# Fitting a helical minibinder to a Bacteroidales helix-turn-helix protein

This site asks a binder to cover a long stretch of hydrophobic side chains while satisfying the charged groups and exposed backbone around them. It belongs to a helix-turn-helix domain-containing protein from Bacteroidales, and the sequence used may be just one domain. Every structure and outcome here was predicted, and none rests on a binding measurement.

Target sequence: MEIINVDARTWELIMKRIEALADKTEDLCRNTGDKSLKKWLDNQEVCQLLGISKRTLQTYRDNGTLPYTQINHKIYYRPQDVEQAIDKLKSK

Starting binder, 68 residues: SLNMFRLIIKGLRYAVKDFKEKPNYDYDYAKSHLKKLRNLAKKLPKEYKEETLDIIDEIIEIVEKQEQ

The binder had three helices. Helix 1 lay between the long target helix carrying Trp11, Leu21 and Thr25 and the target surface formed by Leu49, Glu83 and Ile86. Helix 2 covered target Gln48 to Gly51, and helix 3 ran along target Ile14, Arg17 and Leu21. All mutations were in the binder, and each design was built from and compared with the best so far, called the parent.

## Lys22→Ala and Gln66→Glu

Lys22→Ala with Gln66→Glu was predicted to be neutral, so the parent stayed. Binder loop position 22 had no lasting target contact in either form. Near the end of helix 3, Gln66 had touched target Val6, whereas glutamate sat near the similarly charged target Asp7, with no evident net cost.

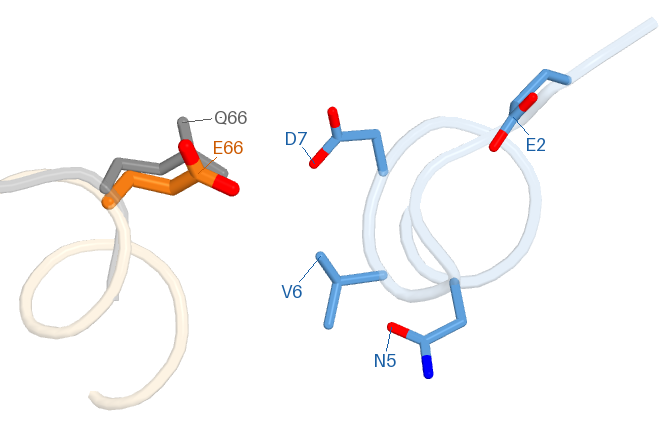
Gln66→Glu beside target Val6 and Asp7, with the old side chain gray, the new one orange and target residues blue. Dashes in these pictures mark polar contacts in a single prediction; the text goes by what most predictions agree on, which may be fewer bonds.

## Phe5→Pro and His33→Arg

Phe5→Pro with His33→Arg underperformed in silico and was dropped. Binder Phe5 had covered target Leu21 and Thr25, and binder His33 had hydrogen-bonded to the backbone of target Leu49. The variant could not be placed reliably. Proline may have disturbed helix 1, or arginine may have fitted poorly.

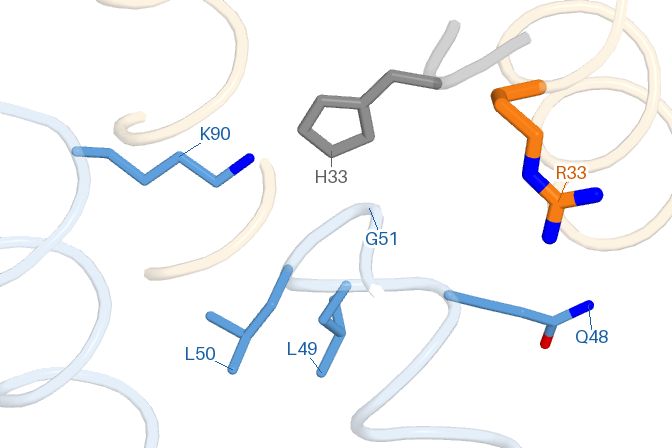
His33→Arg laid onto the parent's pose, near target Gln48 to Gly51 and Lys90.

## Gly11→Arg and Asp54→Glu

With Gly11→Arg and Asp54→Glu, the modelled interaction got stronger, and this design became the parent. Where glycine had offered no steady contact, arginine reached from helix 1 across target Leu49 and Ile86 and hydrogen-bonded to the Leu49 backbone, despite the nearby positive charge of target Lys90. In helix 3, the longer acid turned a marginal contact with target Arg17 into a salt bridge. Either mutation could account for the gain.

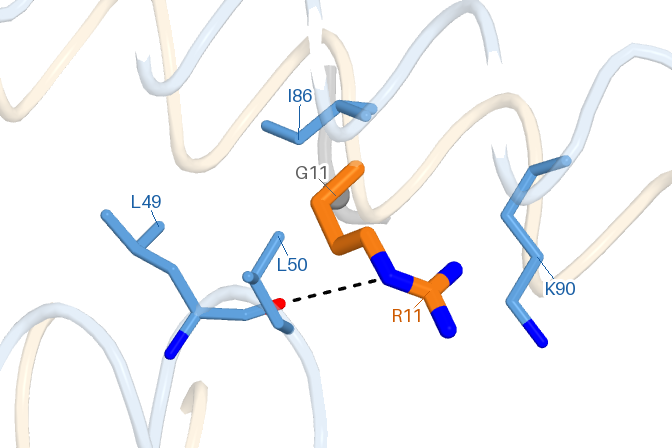
Gly11→Arg among target Leu49, Leu50, Ile86 and Lys90.

## Arg13→Lys, Lys22→Glu and Leu37→Gln

Arg13→Lys, Lys22→Glu and Leu37→Gln were together expected to hurt and were not kept. In helix 1, Lys13 preserved the salt bridge to target Glu19 but no longer lay against that residue. In helix 2, Gln37 exchanged hydrophobic contact with target Leu49 for a hydrogen bond to the target Gln48 backbone, plausibly a poor trade. Binder position 22 remained out of contact.

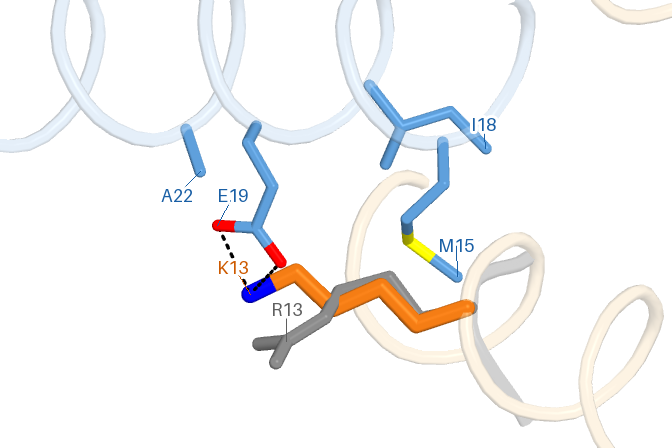
Arg13→Lys near target Met15, Ile18 and Glu19.

## Arg11→Met and His33→Lys

Arg11→Met with His33→Lys was far less likely to bind, by the model, and was discarded. Both original binder residues had hydrogen-bonded to the backbone at or around target Leu49. Methionine's side chain cannot donate such a bond, and lysine lacks histidine's compact ring. Those losses may explain the result, although the variant's placement was too uncertain to show new contacts.

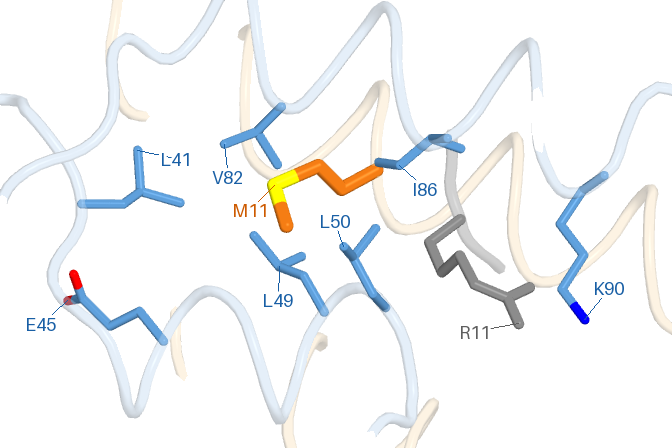
Arg11→Met superimposed on the parent's pose, with target Leu49, Leu50, Ile86 and Lys90.

## Arg13→His and Glu51→Trp

Arg13→His with Glu51→Trp was predicted to be deleterious, leaving the parent in place. Binder His13 touched target Met15 and Ile18 but formed no salt bridge to target Glu19. In helix 3, Trp51 met target Leu21, as glutamate had, while the bridge from binder Glu54 to target Arg17 disappeared. Lost charge pairing was a likely cause.

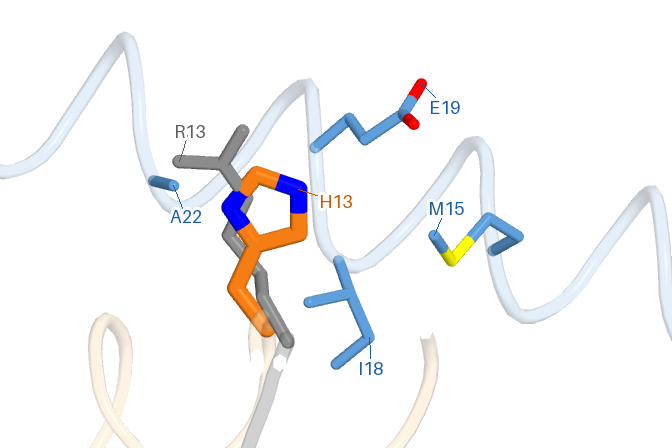
Arg13→His alongside target Met15, Ile18 and Glu19.

## Arg11→Leu, Leu40→Ala and Gln66→Ser

The modelled interaction got much weaker with Arg11→Leu, Leu40→Ala and Gln66→Ser, and none was retained. Binder Leu11 still covered target Leu49 and Ile86, but without the backbone hydrogen bond. In helix 2, Leu40 had spanned target Glu45, Gln48 and Leu49, whereas alanine only grazed Gln48. Binder Ser66 touched target Ile4. Losing both a hydrogen bond and packing around target Leu49 probably contributed.

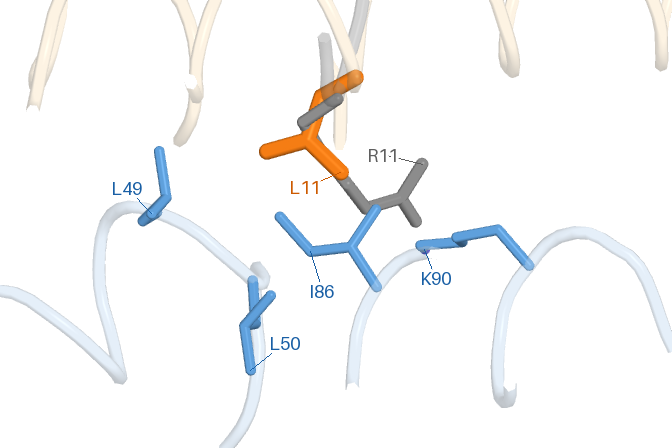
Arg11→Leu beside target Leu49, Ile86 and Lys90.

## Asn3→Val, Arg6→Tyr and Val16→Phe

Asn3→Val, Arg6→Tyr and Val16→Phe, all in helix 1, performed about like the parent in silico and were not adopted. Binder Val3 added contact with target Leu37, and binder Tyr6 replaced a salt bridge to target Glu83 with a hydrogen bond. Binder Phe16 kept target Trp11 and Met15 while exchanging Ile18 for Ile14. These positions may be tolerant, or the effects may have cancelled.

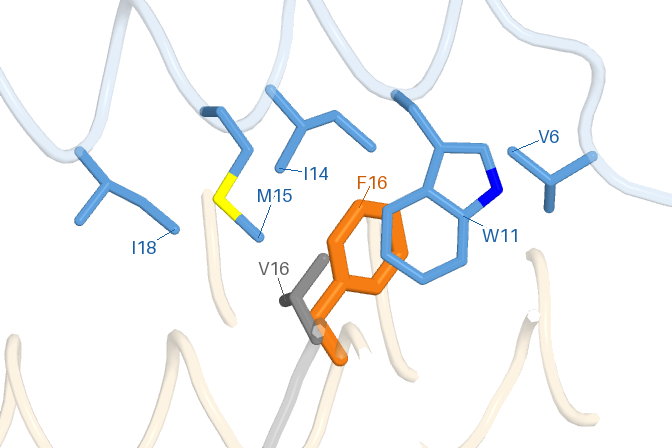
Val16→Phe among target Trp11, Ile14, Met15 and Ile18.

## Val16→Ile and Tyr27→Ala

Val16→Ile with Tyr27→Ala was expected to hurt and was set aside. Binder Ile16 kept valine's partners and added target Ile14, while position 27 in helix 2 had no stable target contact before or after. These contacts did not explain the decline. Binder Leu12 and Arg13 both lost hold of target Ile18, perhaps reflecting a small shift in the bundle.

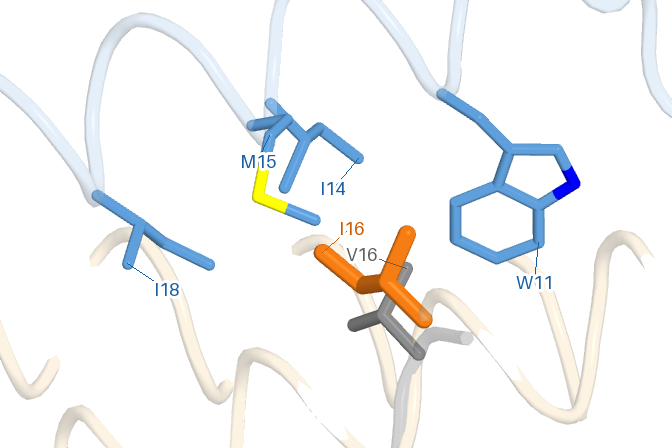
Val16→Ile with target Trp11, Ile14, Met15 and Ile18.

## Pro23→Gly, His33→Asn and Gln66→Glu

Pro23→Gly, His33→Asn and Gln66→Glu left the modelled interaction essentially unchanged, and the parent stood. Binder Asn33 gave up histidine's backbone hydrogen bonds and only brushed target Gly51, suggesting that those bonds were dispensable. Binder loop position 23 stayed off the interface, and Glu66 again lay near target Asp7.

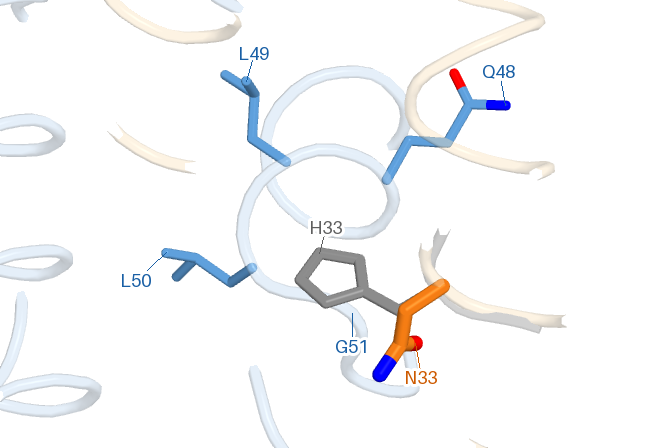
His33→Asn next to target Gln48 to Gly51.

## Phe5→Glu, Leu12→Ile and Leu37→Tyr

Phe5→Glu, Leu12→Ile and Leu37→Tyr underperformed in silico and went no further. Each binder position lost packing: Glu5 left target Thr25, Ile12 scarcely reached target Ile18, and Tyr37 no longer held target Leu49. Poorer coverage of the target's nonpolar surface was a reasonable explanation, though no single mutation could be blamed.

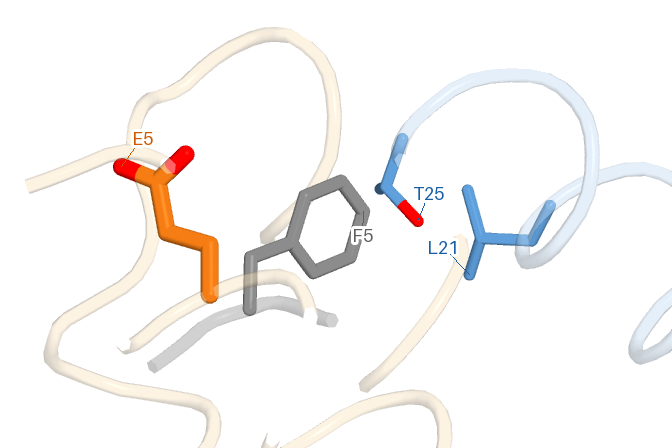
Phe5→Glu near target Leu21 and Thr25.

## Lys20→Met, Tyr29→Lys and Ile62→Val

Lys20→Met, Tyr29→Lys and Ile62→Val were predicted to be beneficial as a set and were carried forward. Met20 in helix 1 and Val62 in helix 3 both stayed against target Trp11, and binder Val63 joined them. Binder Lys29 lost tyrosine's contacts with target Gly51. An uncharged side chain at position 20 and a smaller one at 62 may have let the helices settle more closely around the indole ring.

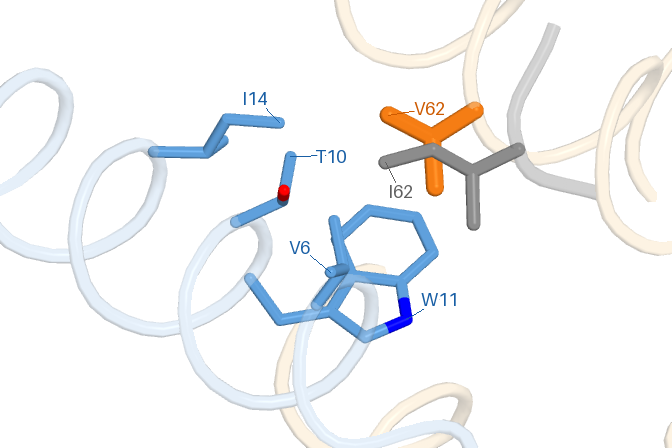
Ile62→Val beside target Thr10, Trp11 and Ile14.

## Arg6→Asn, Arg11→Phe and Lys17→Tyr

Arg6→Asn, Arg11→Phe and Lys17→Tyr were expected to hurt badly, so the parent was kept. Binder Asn6 lost the salt bridge to target Glu83 and the packing against target Thr25 and Cys29. Binder Phe11 touched target Lys90 but abandoned target Leu49 and Ile86, including the backbone hydrogen bond. Closer contact between binder Tyr17 and target Met15 apparently could not compensate.

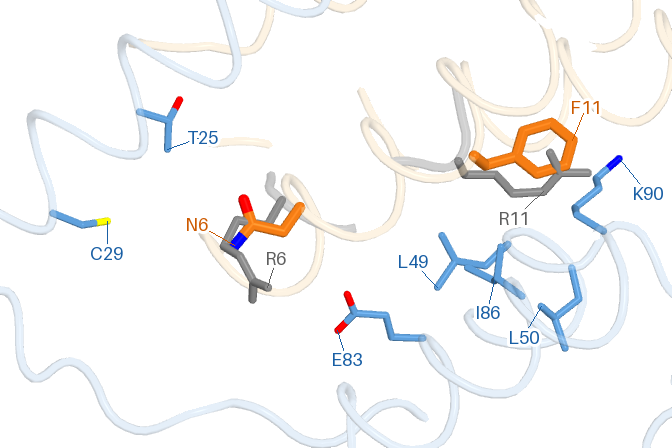
Arg11→Phe and Arg6→Asn with target Thr25, Cys29, Leu49, Glu83, Ile86 and Lys90.

## Phe5→Tyr and Ile55→Gln

Phe5→Tyr with Ile55→Gln was less likely to bind, by the model, and was dropped. Binder Tyr5 met target Thr25 just as phenylalanine had. In helix 3, Ile55 had nestled against target Arg17, Ile18 and Leu21, whereas glutamine made only glancing contacts. A polar amide on this largely hydrophobic patch was the likelier problem.

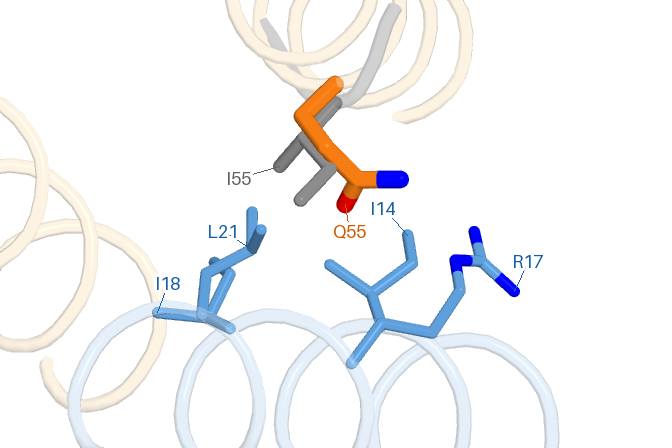
Ile55→Gln facing target Ile14, Arg17, Ile18 and Leu21.

## Ile8→Met, Val62→Trp and Gln66→Tyr

Ile8→Met, Val62→Trp and Gln66→Tyr underperformed by a wide margin in silico and were discarded. Binder position 8 hardly reached target Leu49 in either form. Binder Trp62 lay on target Thr10 and Ile14 instead of Trp11, and binder Val63 also lost that ring. Although binder Tyr66 hydrogen-bonded to target Asp7, the added bulk may have spoiled the fit at this end of helix 3.

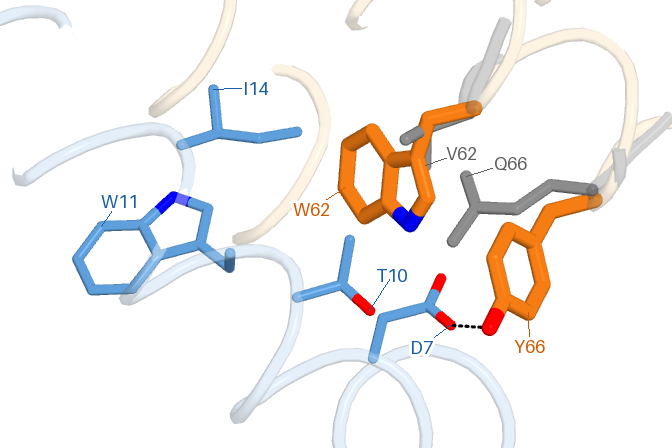
Val62→Trp and Gln66→Tyr near target Asp7, Thr10, Trp11 and Ile14.

## Phe5→Leu, Lys36→Gly and Thr52→Ile

Phe5→Leu, Lys36→Gly and Thr52→Ile outperformed the parent in silico, and the design replaced it. Binder Leu5 maintained contact with target Thr25, while Gly36 in helix 2 largely released target Gln48. In helix 3, Ile52 rested on target Leu21, which threonine had only skimmed. That hydrophobic match may have helped, but binder Arg6 also gained a salt bridge to target Glu26, and binder Arg11 a hydrogen bond to the target Leu50 backbone.

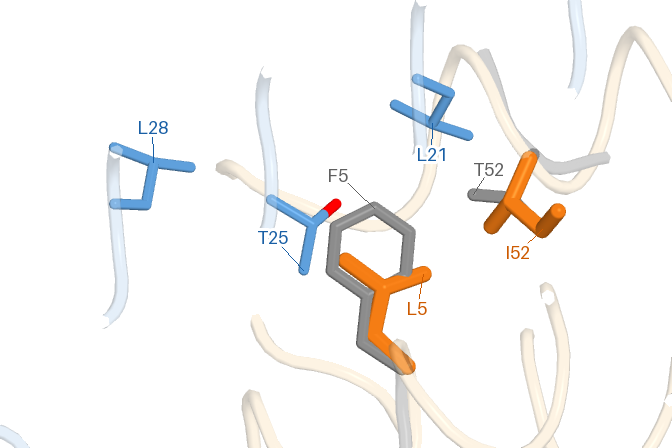
Phe5→Leu and Thr52→Ile along target Leu21, Thr25 and Leu28.

## His33→Asn, Leu37→Trp and Asn39→Ser

His33→Asn, Leu37→Trp and Asn39→Ser, all in helix 2, were predicted to be neutral and were not kept. Binder Asn33 lost histidine's hydrogen bonds, but Trp37 bonded to the backbone of target Gln48 and Leu49 while still covering Leu49. Binder Ser39 added a hydrogen bond to target Gln48. The rearrangement brought no apparent net advantage.

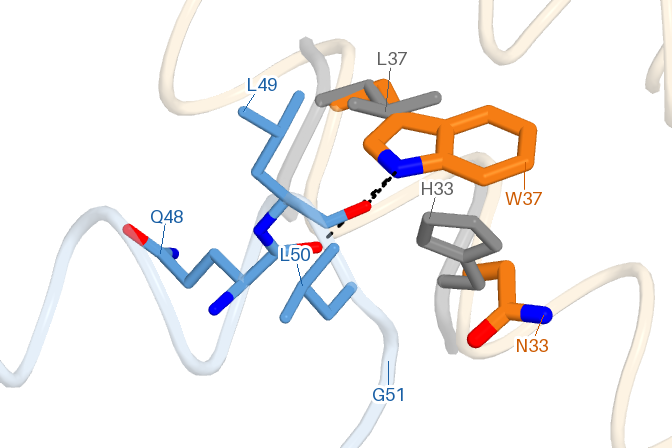
His33→Asn and Leu37→Trp beside target Gln48 to Gly51.

## Met20→Lys, Gly36→Lys and Leu40→Ala

With Met20→Lys, Gly36→Lys and Leu40→Ala, the modelled interaction got weaker, and the parent remained. Binder Lys20 still touched target Trp11, and the restored Lys36 made only faint contacts around target Gln48. Binder Ala40 lost target Glu45 and Leu49, as it had before. This recurrence suggested that leucine's reach mattered, although the lysines may have shared responsibility.

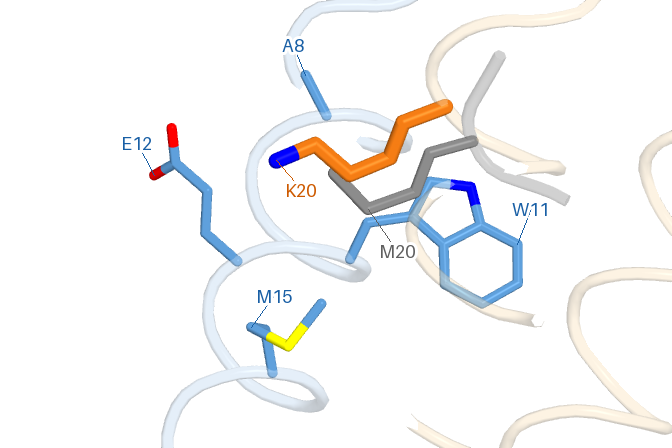
Met20→Lys near target Trp11, Glu12 and Met15.

## His33→Asn and Leu37→Trp

His33→Asn with Leu37→Trp was about as likely to bind as the parent, by the model, and did not replace it. Binder Trp37 again covered target Leu49 and made backbone hydrogen bonds, while binder Asn33 only grazed target Gly51. Since the outcome was similar with and without Asn39→Ser, that mutation appeared to contribute little.

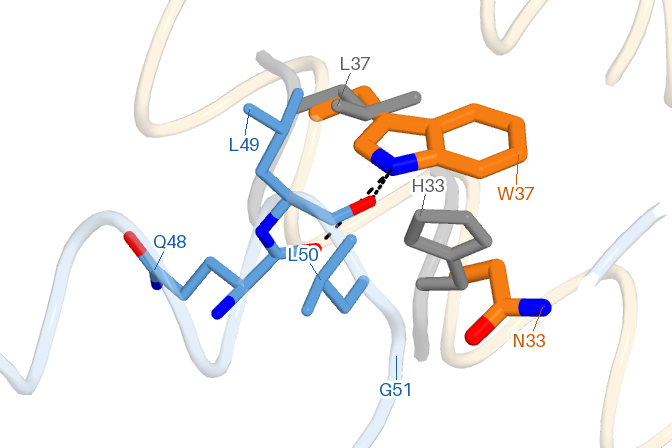
His33→Asn and Leu37→Trp with target Gln48, Leu49, Leu50 and Gly51.

## The resulting design

The best design combined Phe5→Leu, Gly11→Arg, Lys20→Met, Tyr29→Lys, Lys36→Gly, Thr52→Ile, Asp54→Glu and Ile62→Val. It far outperformed the starting binder in silico, and its interface was predicted with confidence.

Final binder: SLNMLRLIIKRLRYAVKDFMEKPNYDYDKAKSHLKGLRNLAKKLPKEYKEEILEIIDEIIEVVEKQEQ

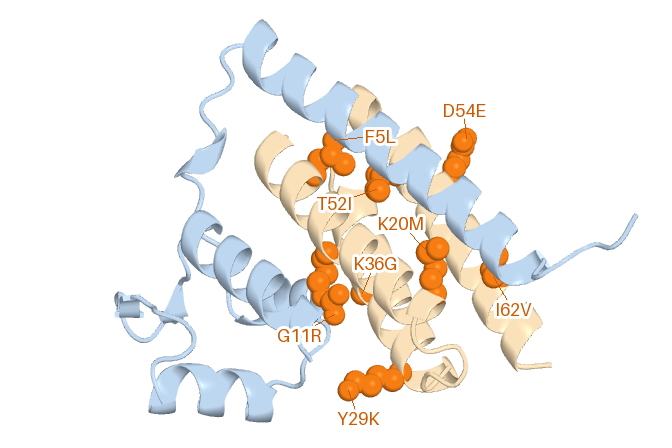
The final complex, with the target pale blue, the binder pale orange and side chains that differ from the start as orange spheres.

## What the predictions favored

The predictions favored arginine at binder position 11, where its aliphatic stem covered target Leu49 and Ile86 and its tip reached the target backbone. Every design with methionine, leucine or phenylalanine there fared far worse, although each carried other mutations. Nearby, the favored designs kept target Leu49 covered with binder Leu40 and with leucine or tryptophan at 37.

Along the long target helix, the predictions favored medium-sized hydrophobic side chains: binder Leu5 on target Thr25, Ile52 on target Leu21, Ile55 on target Ile18, and Met20 and Val62 around target Trp11. Complementary charges bordered this surface, with binder Arg6, Lys10 and Arg13 meeting target acids, and binder Glu51, Glu54 and Glu58 surrounding target Arg17.

Because mutations came in groups, the cautions are inferences. Binder position 33 accepted histidine or asparagine, but designs with arginine or lysine there had no reliable pose. The predictions also argued against replacing binder Arg13, shrinking position 40 to alanine, and introducing proline or glutamate at 5, glutamine or tyrosine at 37, glutamine at 55, or tryptophan at 62.